# Chemistry at a helical, mixed-charge site: a minibinder for a WXG100 protein

A helical surface that alternates greasy patches with charged side chains poses a double problem: a binder must bury the first and pair with the second, without placing either kind of group where the other belongs. The target here is a WXG100 family type VII secretion target from Blautia, and the binder is a 65-residue minibinder. Structures and outcomes alike are computed by a structure prediction model, whose interface scores are compared; nothing is measured.

Target sequence: MNAIEFDFRQAKQQAESLDDLASRLESMAANEFRDVMQNLSGHWKGENAVSYFQKGARLENELVRTVKEIHKTAESIRVTAKKVYDAEMYAKRLAEERSFRSGGGSSGGGGSSRSW

The target's nonpolar surface includes Leu21, Met28, Phe33, Leu59 and Leu63. Its charges include Arg24 and Lys55 on one side of the ledger, Glu32, Asp35 and Glu62 on the other.

Starting binder, the first baseline: MTRKEARKKFEEKLNSSKGLSELDKIIFELVFDKAEKIFNEDDPEDIDLMVLLLDPLFIKHFIKN

The predicted pose of the binder on its target:
Amino acid sequence: MNAIEFDFRQAKQQAESLDDLASRLESMAANEFRDVMQNLSGHWKGENAVSYFQKGARLENELVRTVKEIHKTAESIRVTAKKVYDAEMYAKRLAEERSFRSGGGSSGGGGSSRSW
Amino acid sequence: MTRKEARKKFEEKLNSSKGLSELDKIIFELVFDKAEKIFNEDDPEDIDLMVLLLDPLFIKHFIKN
Repeated sequence: MNAIEFDFRQAKQQAESLDDLASRLESMAANEFRDVMQNLSGHWKGENAVSYFQKGARLENELVRTVKEIHKTAESIRVTAKKVYDAEMYAKRLAEERSFRSGGGSSGGGGSSRSW
Repeated sequence: MTRKEARKKFEEKLNSSKGLSELDKIIFELVFDKAEKIFNEDDPEDIDLMVLLLDPLFIKHFIKN
């Protein structure tokens, strides 16, 4: 596996790790958090209870939003990594073709001079 | 309790827990950071309510058994 393929594989692994993070966070927010809140709602009353449940609901909403943002980040990583991979593989193939045609020498072109 | 005391409490529990993945640690930090912004960090009674919410959540999610 060349360096370009290794970097692409690593980026995909990072995106997978982010999706795993989002899935665990979603389970907490959708299931465990709600269970904790429901268990208390029948046994606790008063001003502190109202504040607790209002802030708990806000926290749940923030966690759900965060799950979506993490999934979007994972997808952005995948899209960007693919674009970079494709561009680098194309550039590598082009460079190999030029090196082959010029006998593999180190002479390269740039600007108005071919000796640079 | 103060915000710093609450954070230290959960960090010590997290560091003493066996078998937690790096993802588990990241999840805790995300949840705690979000909670701090919602509960009034300058009000120790409000931080007590935050701990009341987070304690059973920590046990339920991070403690295996």

The binder meets this site with helix 2, helix 3 and the loop after helix 2. Each candidate below edits the current baseline.

## Val31→Leu/Leu52→Tyr

Problem: Val31 sits in helix 2 and Leu52 in helix 3. Pick the right word for the Val31→Leu/Leu52→Tyr variant's predicted binding: stronger or weaker?

Solution: Neither; it is predicted to be about equal, and the baseline stays. Val31 touches the target's Leu63, and Leu31 adds Met28 and Leu59. Tyr52 keeps Leu52's contacts with Trp44 and Tyr52 of the target and adds Leu40. Both sites seem to tolerate more bulk, but the extra contact brings no predicted gain.

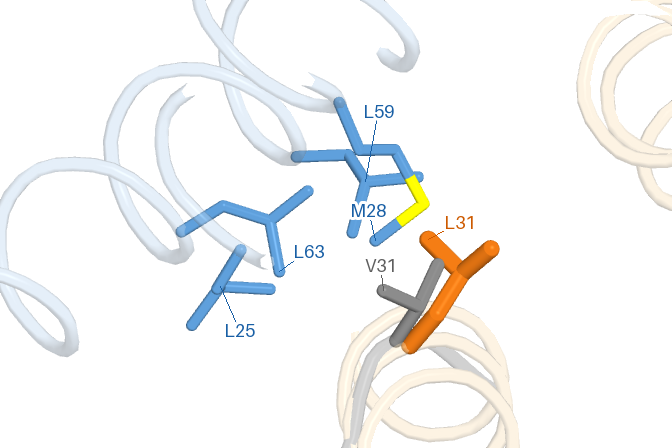
Close-up of Val31→Leu with the target's Leu25, Met28, Leu59 and Leu63; the old side chain is gray, the new one orange and the target's residues blue. Here and below, any dashes link polar atoms that lie close in one sampled model; the text goes by what most predictions agree on, which may be fewer bonds.

## Phe39→Ile/Leu57→Tyr

Problem: Phe39 lies in the loop and Leu57 in helix 3. If Phe39→Ile/Leu57→Tyr were adopted, would it be worth keeping for binding purposes?

Solution: No, predicted binding declines with it, and the baseline stays. Ile39 still rests on the target's Lys55, as Phe39 does. Leu57 nestles among Met28, Glu32 and Phe33; Tyr57 loses Glu32, though its side chain hydrogen-bonds to the backbone of Met28 and Ala29. Elsewhere, Lys34's salt bridge with Glu62 and Leu49's contact with Trp44 disappear. Those losses may explain the drop, but the two edits cannot be separated.

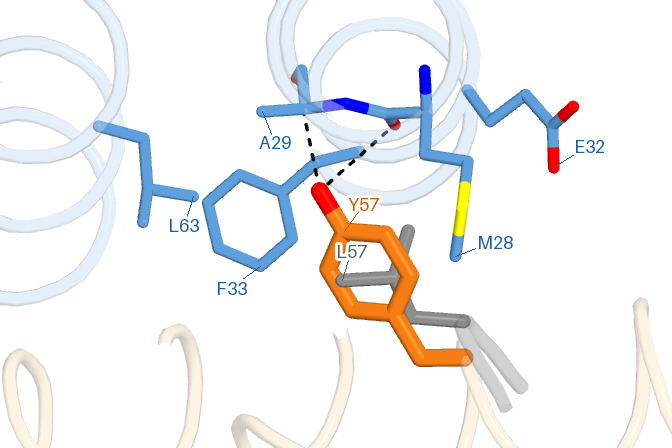
Close-up of Leu57→Tyr with the target's Met28, Ala29, Glu32, Phe33 and Leu63.

## Lys34→Arg/Ala35→Tyr

Problem: These neighbors sit in helix 2, one charged and one very small. Any predicted binding benefit from Lys34→Arg/Ala35→Tyr?

Solution: None. It's a predicted liability, and a large one, so the baseline stays. Lys34 forms a salt bridge with the target's Glu62, while Ala35 lies against Leu59. The model cannot place either replacement with confidence. Arginine keeps the positive charge, so the bulk of tyrosine is the likelier suspect, though the pair leaves this unproven.

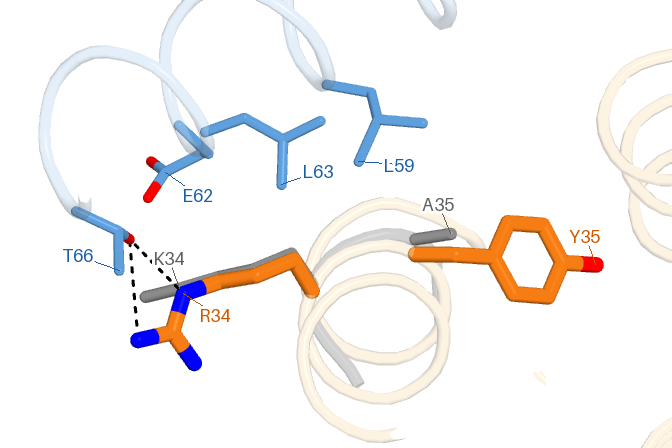
Close-up of Lys34→Arg/Ala35→Tyr with the target's Leu59, Glu62, Leu63 and Thr66.

## Ala35→Trp/Leu54→Met

Problem: Ala35 is in helix 2; Leu54, in helix 3, only grazes the target's Leu59. Pick the right word for the Ala35→Trp/Leu54→Met variant's predicted binding: stronger or weaker?

Solution: Weaker, by a large predicted margin; the baseline stays. Ala35's contact with Leu59 gives way to a tryptophan the model cannot position reliably, and Met54 is equally uncertain. A large aromatic ring may simply not fit at 35, but Leu54→Met changes too, so the blame stays shared.

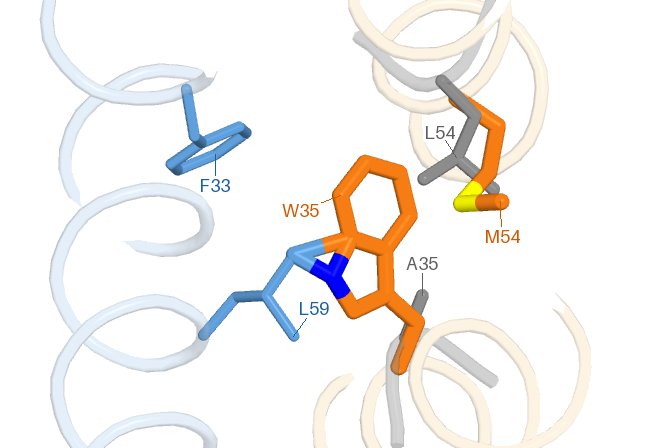
Close-up of Ala35→Trp/Leu54→Met with the target's Phe33 and Leu59.

## Ile38→Asp/Leu49→Ala

Problem: Ile38 is near the end of helix 2 and Leu49 is in helix 3. If Ile38→Asp/Leu49→Ala were adopted, would it be worth keeping for binding purposes?

Solution: No, binding is predicted to decline with it, and the baseline stays. Ile38 covers the target's Lys55, Arg58 and Leu59, and Leu49 meets Trp44. Neither new side chain has a dependable predicted position. Aspartate could in principle attract Lys55 and Arg58, but it gives up Ile38's nonpolar surface, which may matter more. The pair does not show which edit costs more.

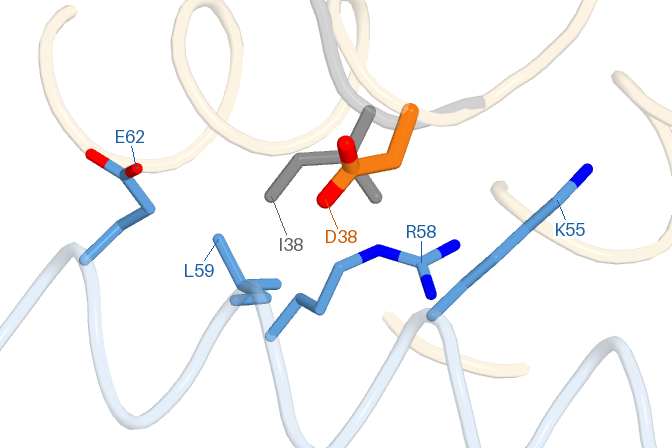
Close-up of Ile38→Asp with the target's Lys55, Arg58, Leu59 and Glu62.

## Pro56→Glu

Problem: Pro56 sits in helix 3, against the target's Val36. Any predicted binding benefit from Pro56→Glu?

Solution: Yes, a predicted benefit, and this candidate becomes the baseline. Glu56 still touches Val36, so the direct contact does not explain the gain. Around it, Ile27 reaches Leu25, Phe28 reaches Met28 and Lys34 lies against Glu62, while His61 loses Met28. Since proline generally suits the interior of a helix poorly, its removal may help helix 3 itself.

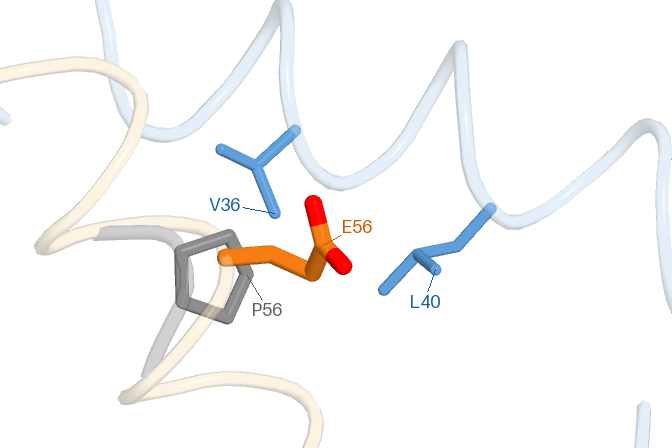
Close-up of Pro56→Glu with the target's Val36 and Leu40.

## Leu23→Ile/Asp46→Leu

Problem: Leu23 opens the helix 2 contact surface, and Asp46 in helix 3 makes a salt bridge with the target's Lys55. Pick the right word for the Leu23→Ile/Asp46→Leu variant's predicted binding: stronger or weaker?

Solution: Neither; the prediction is about equal, and the baseline stays. Ile23 keeps Leu21 but loses Arg24. Leu46 gives up Lys55 for Asn48 and Ser51. Meanwhile the binder's Glu41 forms a salt bridge with Lys55, which may compensate for the lost charge pair.

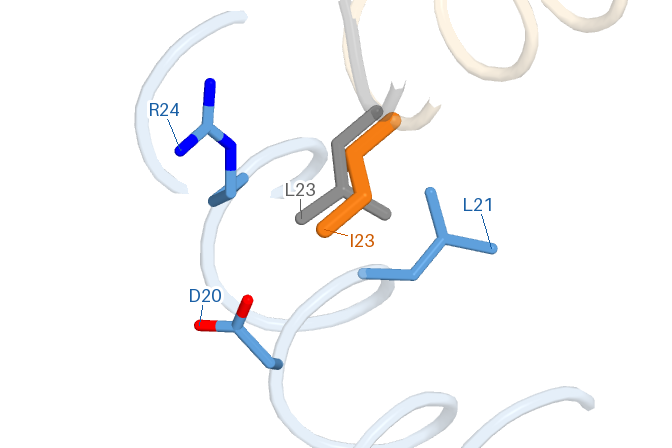
Close-up of Leu23→Ile with the target's Asp20, Leu21 and Arg24.

## Leu23→Val/Leu49→Ala

Problem: Both edits trim a leucine, one in helix 2 and one in helix 3. If Leu23→Val/Leu49→Ala were adopted, would it be worth keeping for binding purposes?

Solution: Yes, predicted binding improves with it, and it becomes the baseline. Val23 retains Leu21 and Arg24; Ala49 retains Trp44 and Tyr52. The binder's Leu53 swaps Tyr52 for Leu40 and Trp44. Smaller side chains seem sufficient at both positions, but the contacts do not clearly explain the gain or assign it to one edit.

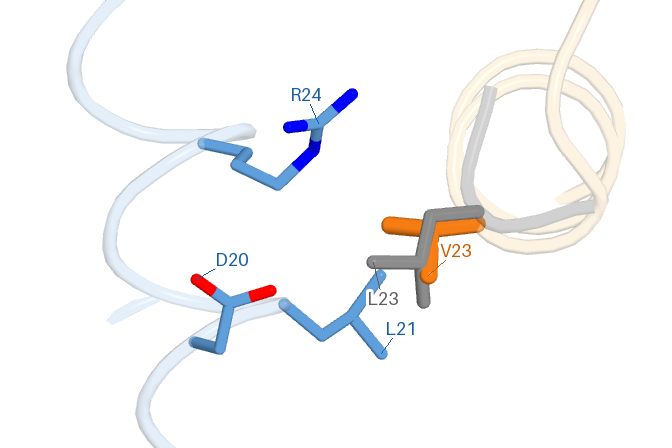
Close-up of Leu23→Val with the target's Asp20, Leu21 and Arg24.

## Leu30→Ile/Ile38→Val

Problem: Both residues are in helix 2: Leu30 touches the target's Thr66, and Ile38 covers Lys55, Arg58 and Leu59. Any predicted binding benefit from Leu30→Ile/Ile38→Val?

Solution: No benefit, no harm, by prediction; the baseline stays. Ile30 makes only glancing contact with Leu21, Leu25, Thr66 and Ile70. Val38 holds all three of Ile38's contacts, and Val31 gains Met28. These are modest changes among nonpolar side chains, in keeping with the flat result.

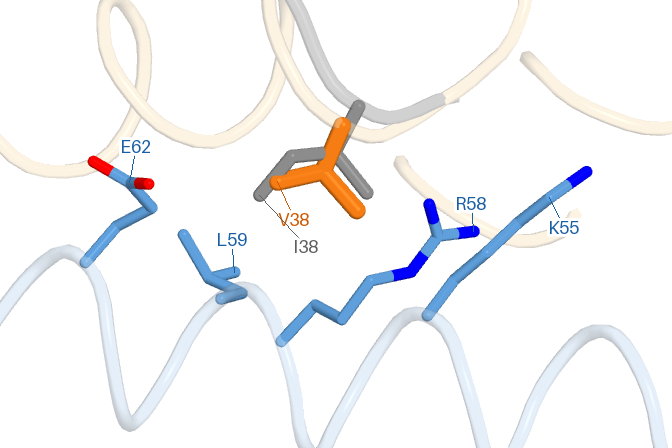
Close-up of Ile38→Val with the target's Lys55, Arg58, Leu59 and Glu62.

## Ile27→Met/His61→Tyr

Problem: Ile27 lies mid-interface in helix 2, and His61 sits toward the end of helix 3. Pick the right word for the Ile27→Met/His61→Tyr variant's predicted binding: stronger or weaker?

Solution: Stronger, by prediction, and this becomes the baseline. Met27 keeps Ile27's contacts with Leu21, Arg24, Leu25 and Met28. Tyr61 gives up His61's hydrogen bond to Glu32 but still touches that residue and adds Met28. Ser21 also gains a hydrogen bond to Arg24. The added nonpolar contact at 61 may help, though the edits arrive together.

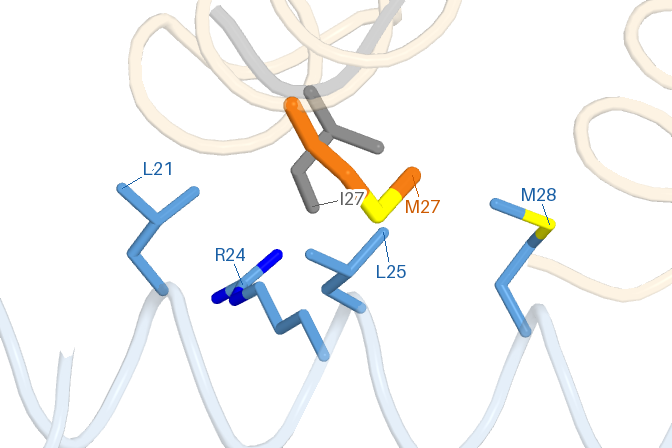
Close-up of Ile27→Met with the target's Leu21, Arg24, Leu25 and Met28.

## Leu53→Phe/Leu57→Arg

Problem: These two leucines lie in helix 3, facing largely nonpolar surface. If Leu53→Phe/Leu57→Arg were adopted, would it be worth keeping for binding purposes?

Solution: No, predicted binding declines sharply with it, and the baseline stays. Phe53 keeps Phe33, Met37, Leu40 and Trp44 and adds four neighbors. Arg57 loses Glu32 and Phe33, but gains a salt bridge with Glu60 and a hydrogen bond to the backbone of Met28. More contacts do not mean a better prediction here. Putting a charge in leucine's nonpolar setting may be costly, but Phe53 could contribute too.

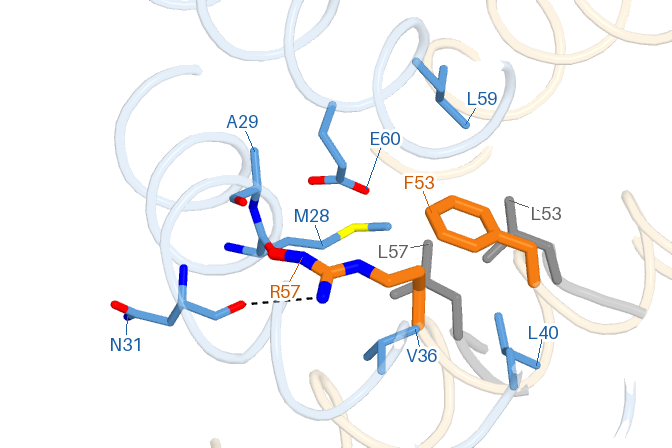
Close-up of Leu53→Phe/Leu57→Arg with the target's Met28, Ala29, Asn31, Val36, Leu40, Leu59 and Glu60.

## Ile38→Val/Glu56→Gln

Problem: Ile38 is in helix 2; Glu56, in helix 3, touches the target's Val36. Any predicted binding benefit from Ile38→Val/Glu56→Gln?

Solution: No benefit, no harm, by prediction; the baseline stays. Val38 keeps Lys55, Arg58 and Leu59, and Gln56 keeps Val36. The negative charge at 56 therefore seems dispensable, unless the two edits offset each other.

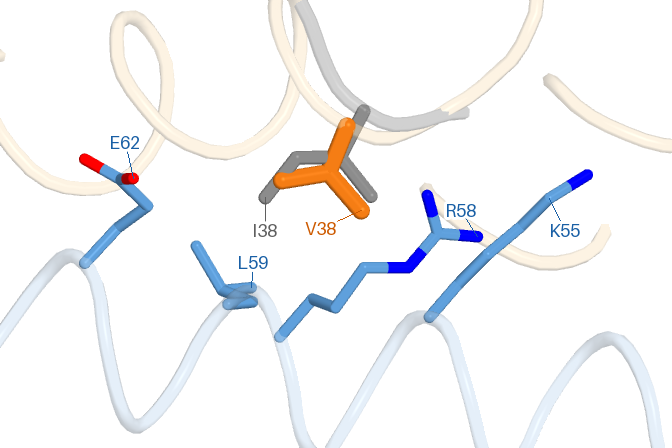
Close-up of Ile38→Val with the target's Lys55, Arg58, Leu59 and Glu62.

## Glu45→Asp/Tyr61→Leu

Problem: Both positions are in helix 3. Glu45 only brushes the target's Asn48 and Tyr52, while Tyr61 touches Met28 and Glu32. Pick the right word for the Glu45→Asp/Tyr61→Leu variant's predicted binding: stronger or weaker?

Solution: Neither; it is predicted to be about equal, and the baseline stays. Asp45 makes a backbone hydrogen bond to Tyr52, and Leu61 keeps both of Tyr61's contacts. Ser21's hydrogen bond to Arg24 is lost. An aromatic ring at 61 seems optional as long as nonpolar surface remains.

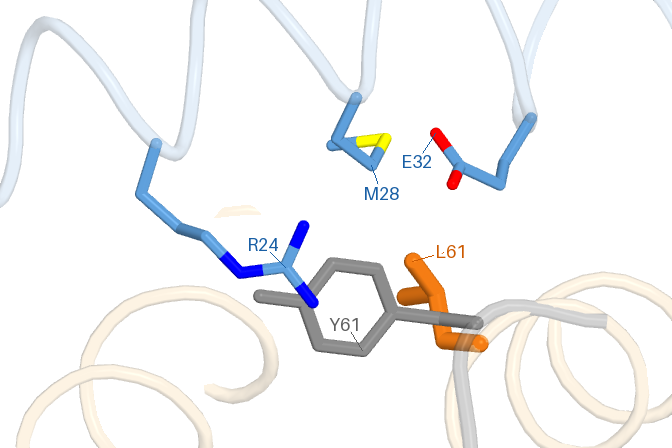
Close-up of Tyr61→Leu with the target's Arg24, Met28 and Glu32.

## Leu30→Ile/Glu56→Gln

Problem: Leu30 in helix 2 now scarcely meets the target's Ile70, and Glu56 in helix 3 touches Val36. If Leu30→Ile/Glu56→Gln were adopted, would it be worth keeping for binding purposes?

Solution: Not especially; predicted binding barely changes, and the baseline stays. Ile30 moves onto Leu21, but Met27 loses that same residue. Gln56 again keeps Val36. Swapping one nonpolar side chain for another of equal size plausibly changes little.

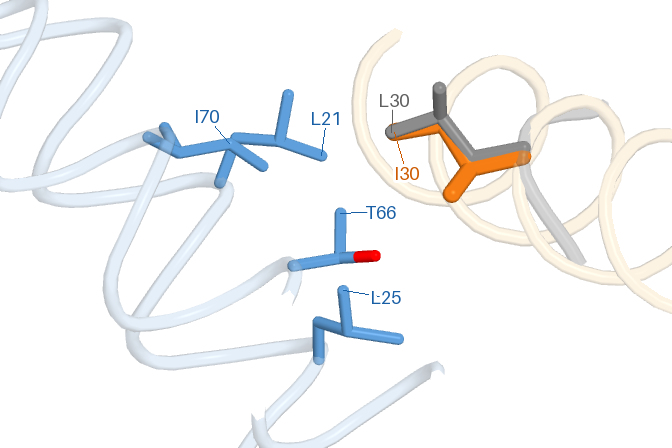
Close-up of Leu30→Ile with the target's Leu21, Leu25, Thr66 and Ile70.

## Leu30→Val/Lys60→Arg

Problem: Leu30 is in helix 2, and Lys60 in helix 3 meets the target's Glu32, Asp35 and Val36. Any predicted binding benefit from Leu30→Val/Lys60→Arg?

Solution: No benefit, no harm, by prediction; the baseline stays. Val30 makes only slight contact with Leu25 and Thr66. Arg60 keeps all of Lys60's contacts, and its positive charge still suits the acidic pair.

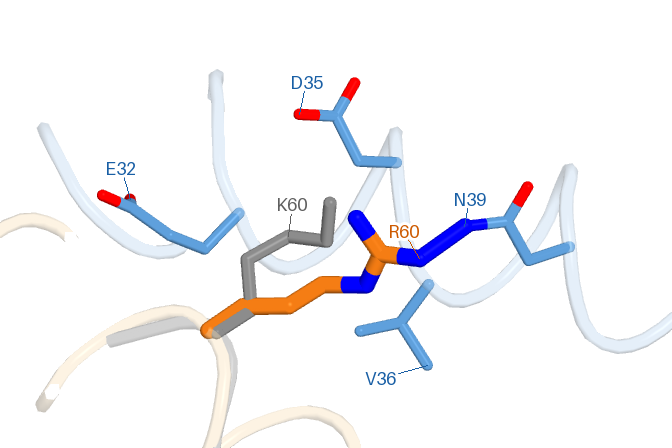
Close-up of Lys60→Arg with the target's Glu32, Asp35, Val36 and Asn39.

## Ala35→Arg

Problem: Ala35 in helix 2 lies against the target's Leu59, with Glu62 nearby. Pick the right word for the Ala35→Arg variant's predicted binding: stronger or weaker?

Solution: Weaker, by prediction, and the baseline stays. Arg35 hardly meets Leu59, and although Lys37 gains a salt bridge with Glu62, this does not rescue the candidate. A long, charged side chain seems poorly matched to a spot where alanine meets leucine.

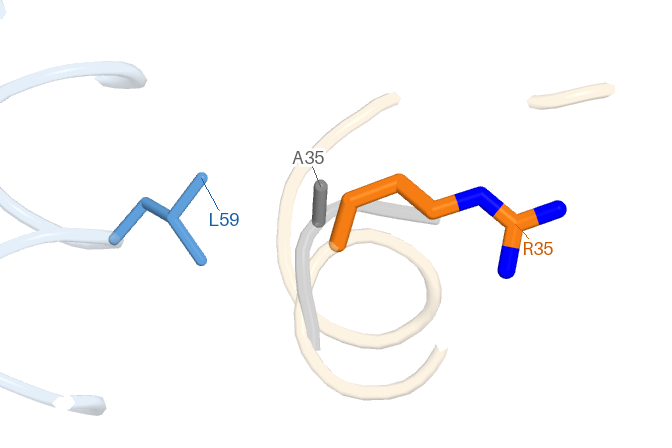
Close-up of Ala35→Arg with the target's Leu59.

## Glu45→Asn/Leu52→Phe

Problem: Both residues are in helix 3; Leu52 touches the target's Leu40. If Glu45→Asn/Leu52→Phe were adopted, would it be worth keeping for binding purposes?

Solution: Not especially; predicted binding barely changes, and the baseline stays. Asn45 makes a backbone hydrogen bond to Tyr52. Phe52 keeps Leu40 and adds His43 and Trp44, yet this extra aromatic contact yields no predicted advantage.

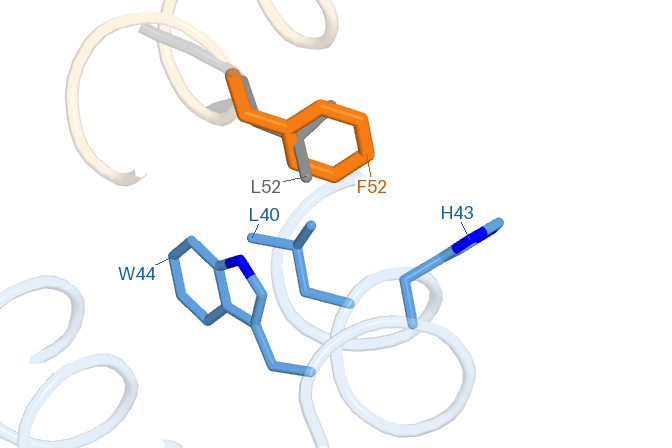
Close-up of Leu52→Phe with the target's Leu40, His43 and Trp44.

## The overall best

The best design is the baseline set by Ile27→Met/His61→Tyr, which also carries Pro56→Glu and Leu23→Val/Leu49→Ala. It is predicted to be far better than the start.

Best design: MTRKEARKKFEEKLNSSKGLSEVDKIMFELVFDKAEKIFNEDDPEDIDAMVLLLDELFIKYFIKN

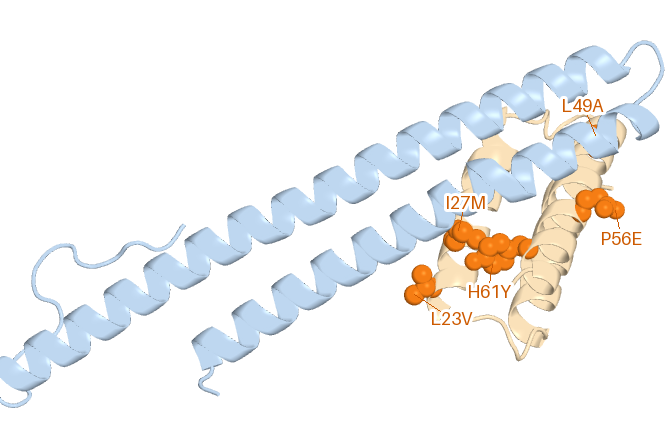
The whole final complex, with the target pale blue, the binder pale orange and the side chains that differ from the start shown as orange spheres.

## What this target wants from a binder

The predictions favor a nonpolar core from both helices. In helix 2, positions 23, 27, 31 and 38 call for nonpolar side chains; valine serves as well as isoleucine at 38, while aspartate appears in a losing pair. Position 35 should stay small: arginine alone weakens the prediction, and tyrosine and tryptophan appear in much worse pairs.

In helix 3, leucine is the safest choice at 53 and 57, though the losing edits there were never isolated. Position 49 accepts alanine, 52 tolerates aromatics without gain, and 61 works with tyrosine or leucine. At 56, glutamate improves on proline, and glutamine appears equivalent.

Around this core, charges should complement the target: a positive residue at 60 faces Glu32 and Asp35, Lys34 pairs with Glu62, and Asp24 pairs with Arg24, though Asp24 was never varied. Asp46 pairs with Lys55 but may be replaceable. Above all, avoid bulk at 35 and be wary of charge at nonpolar positions, even when it brings new contacts.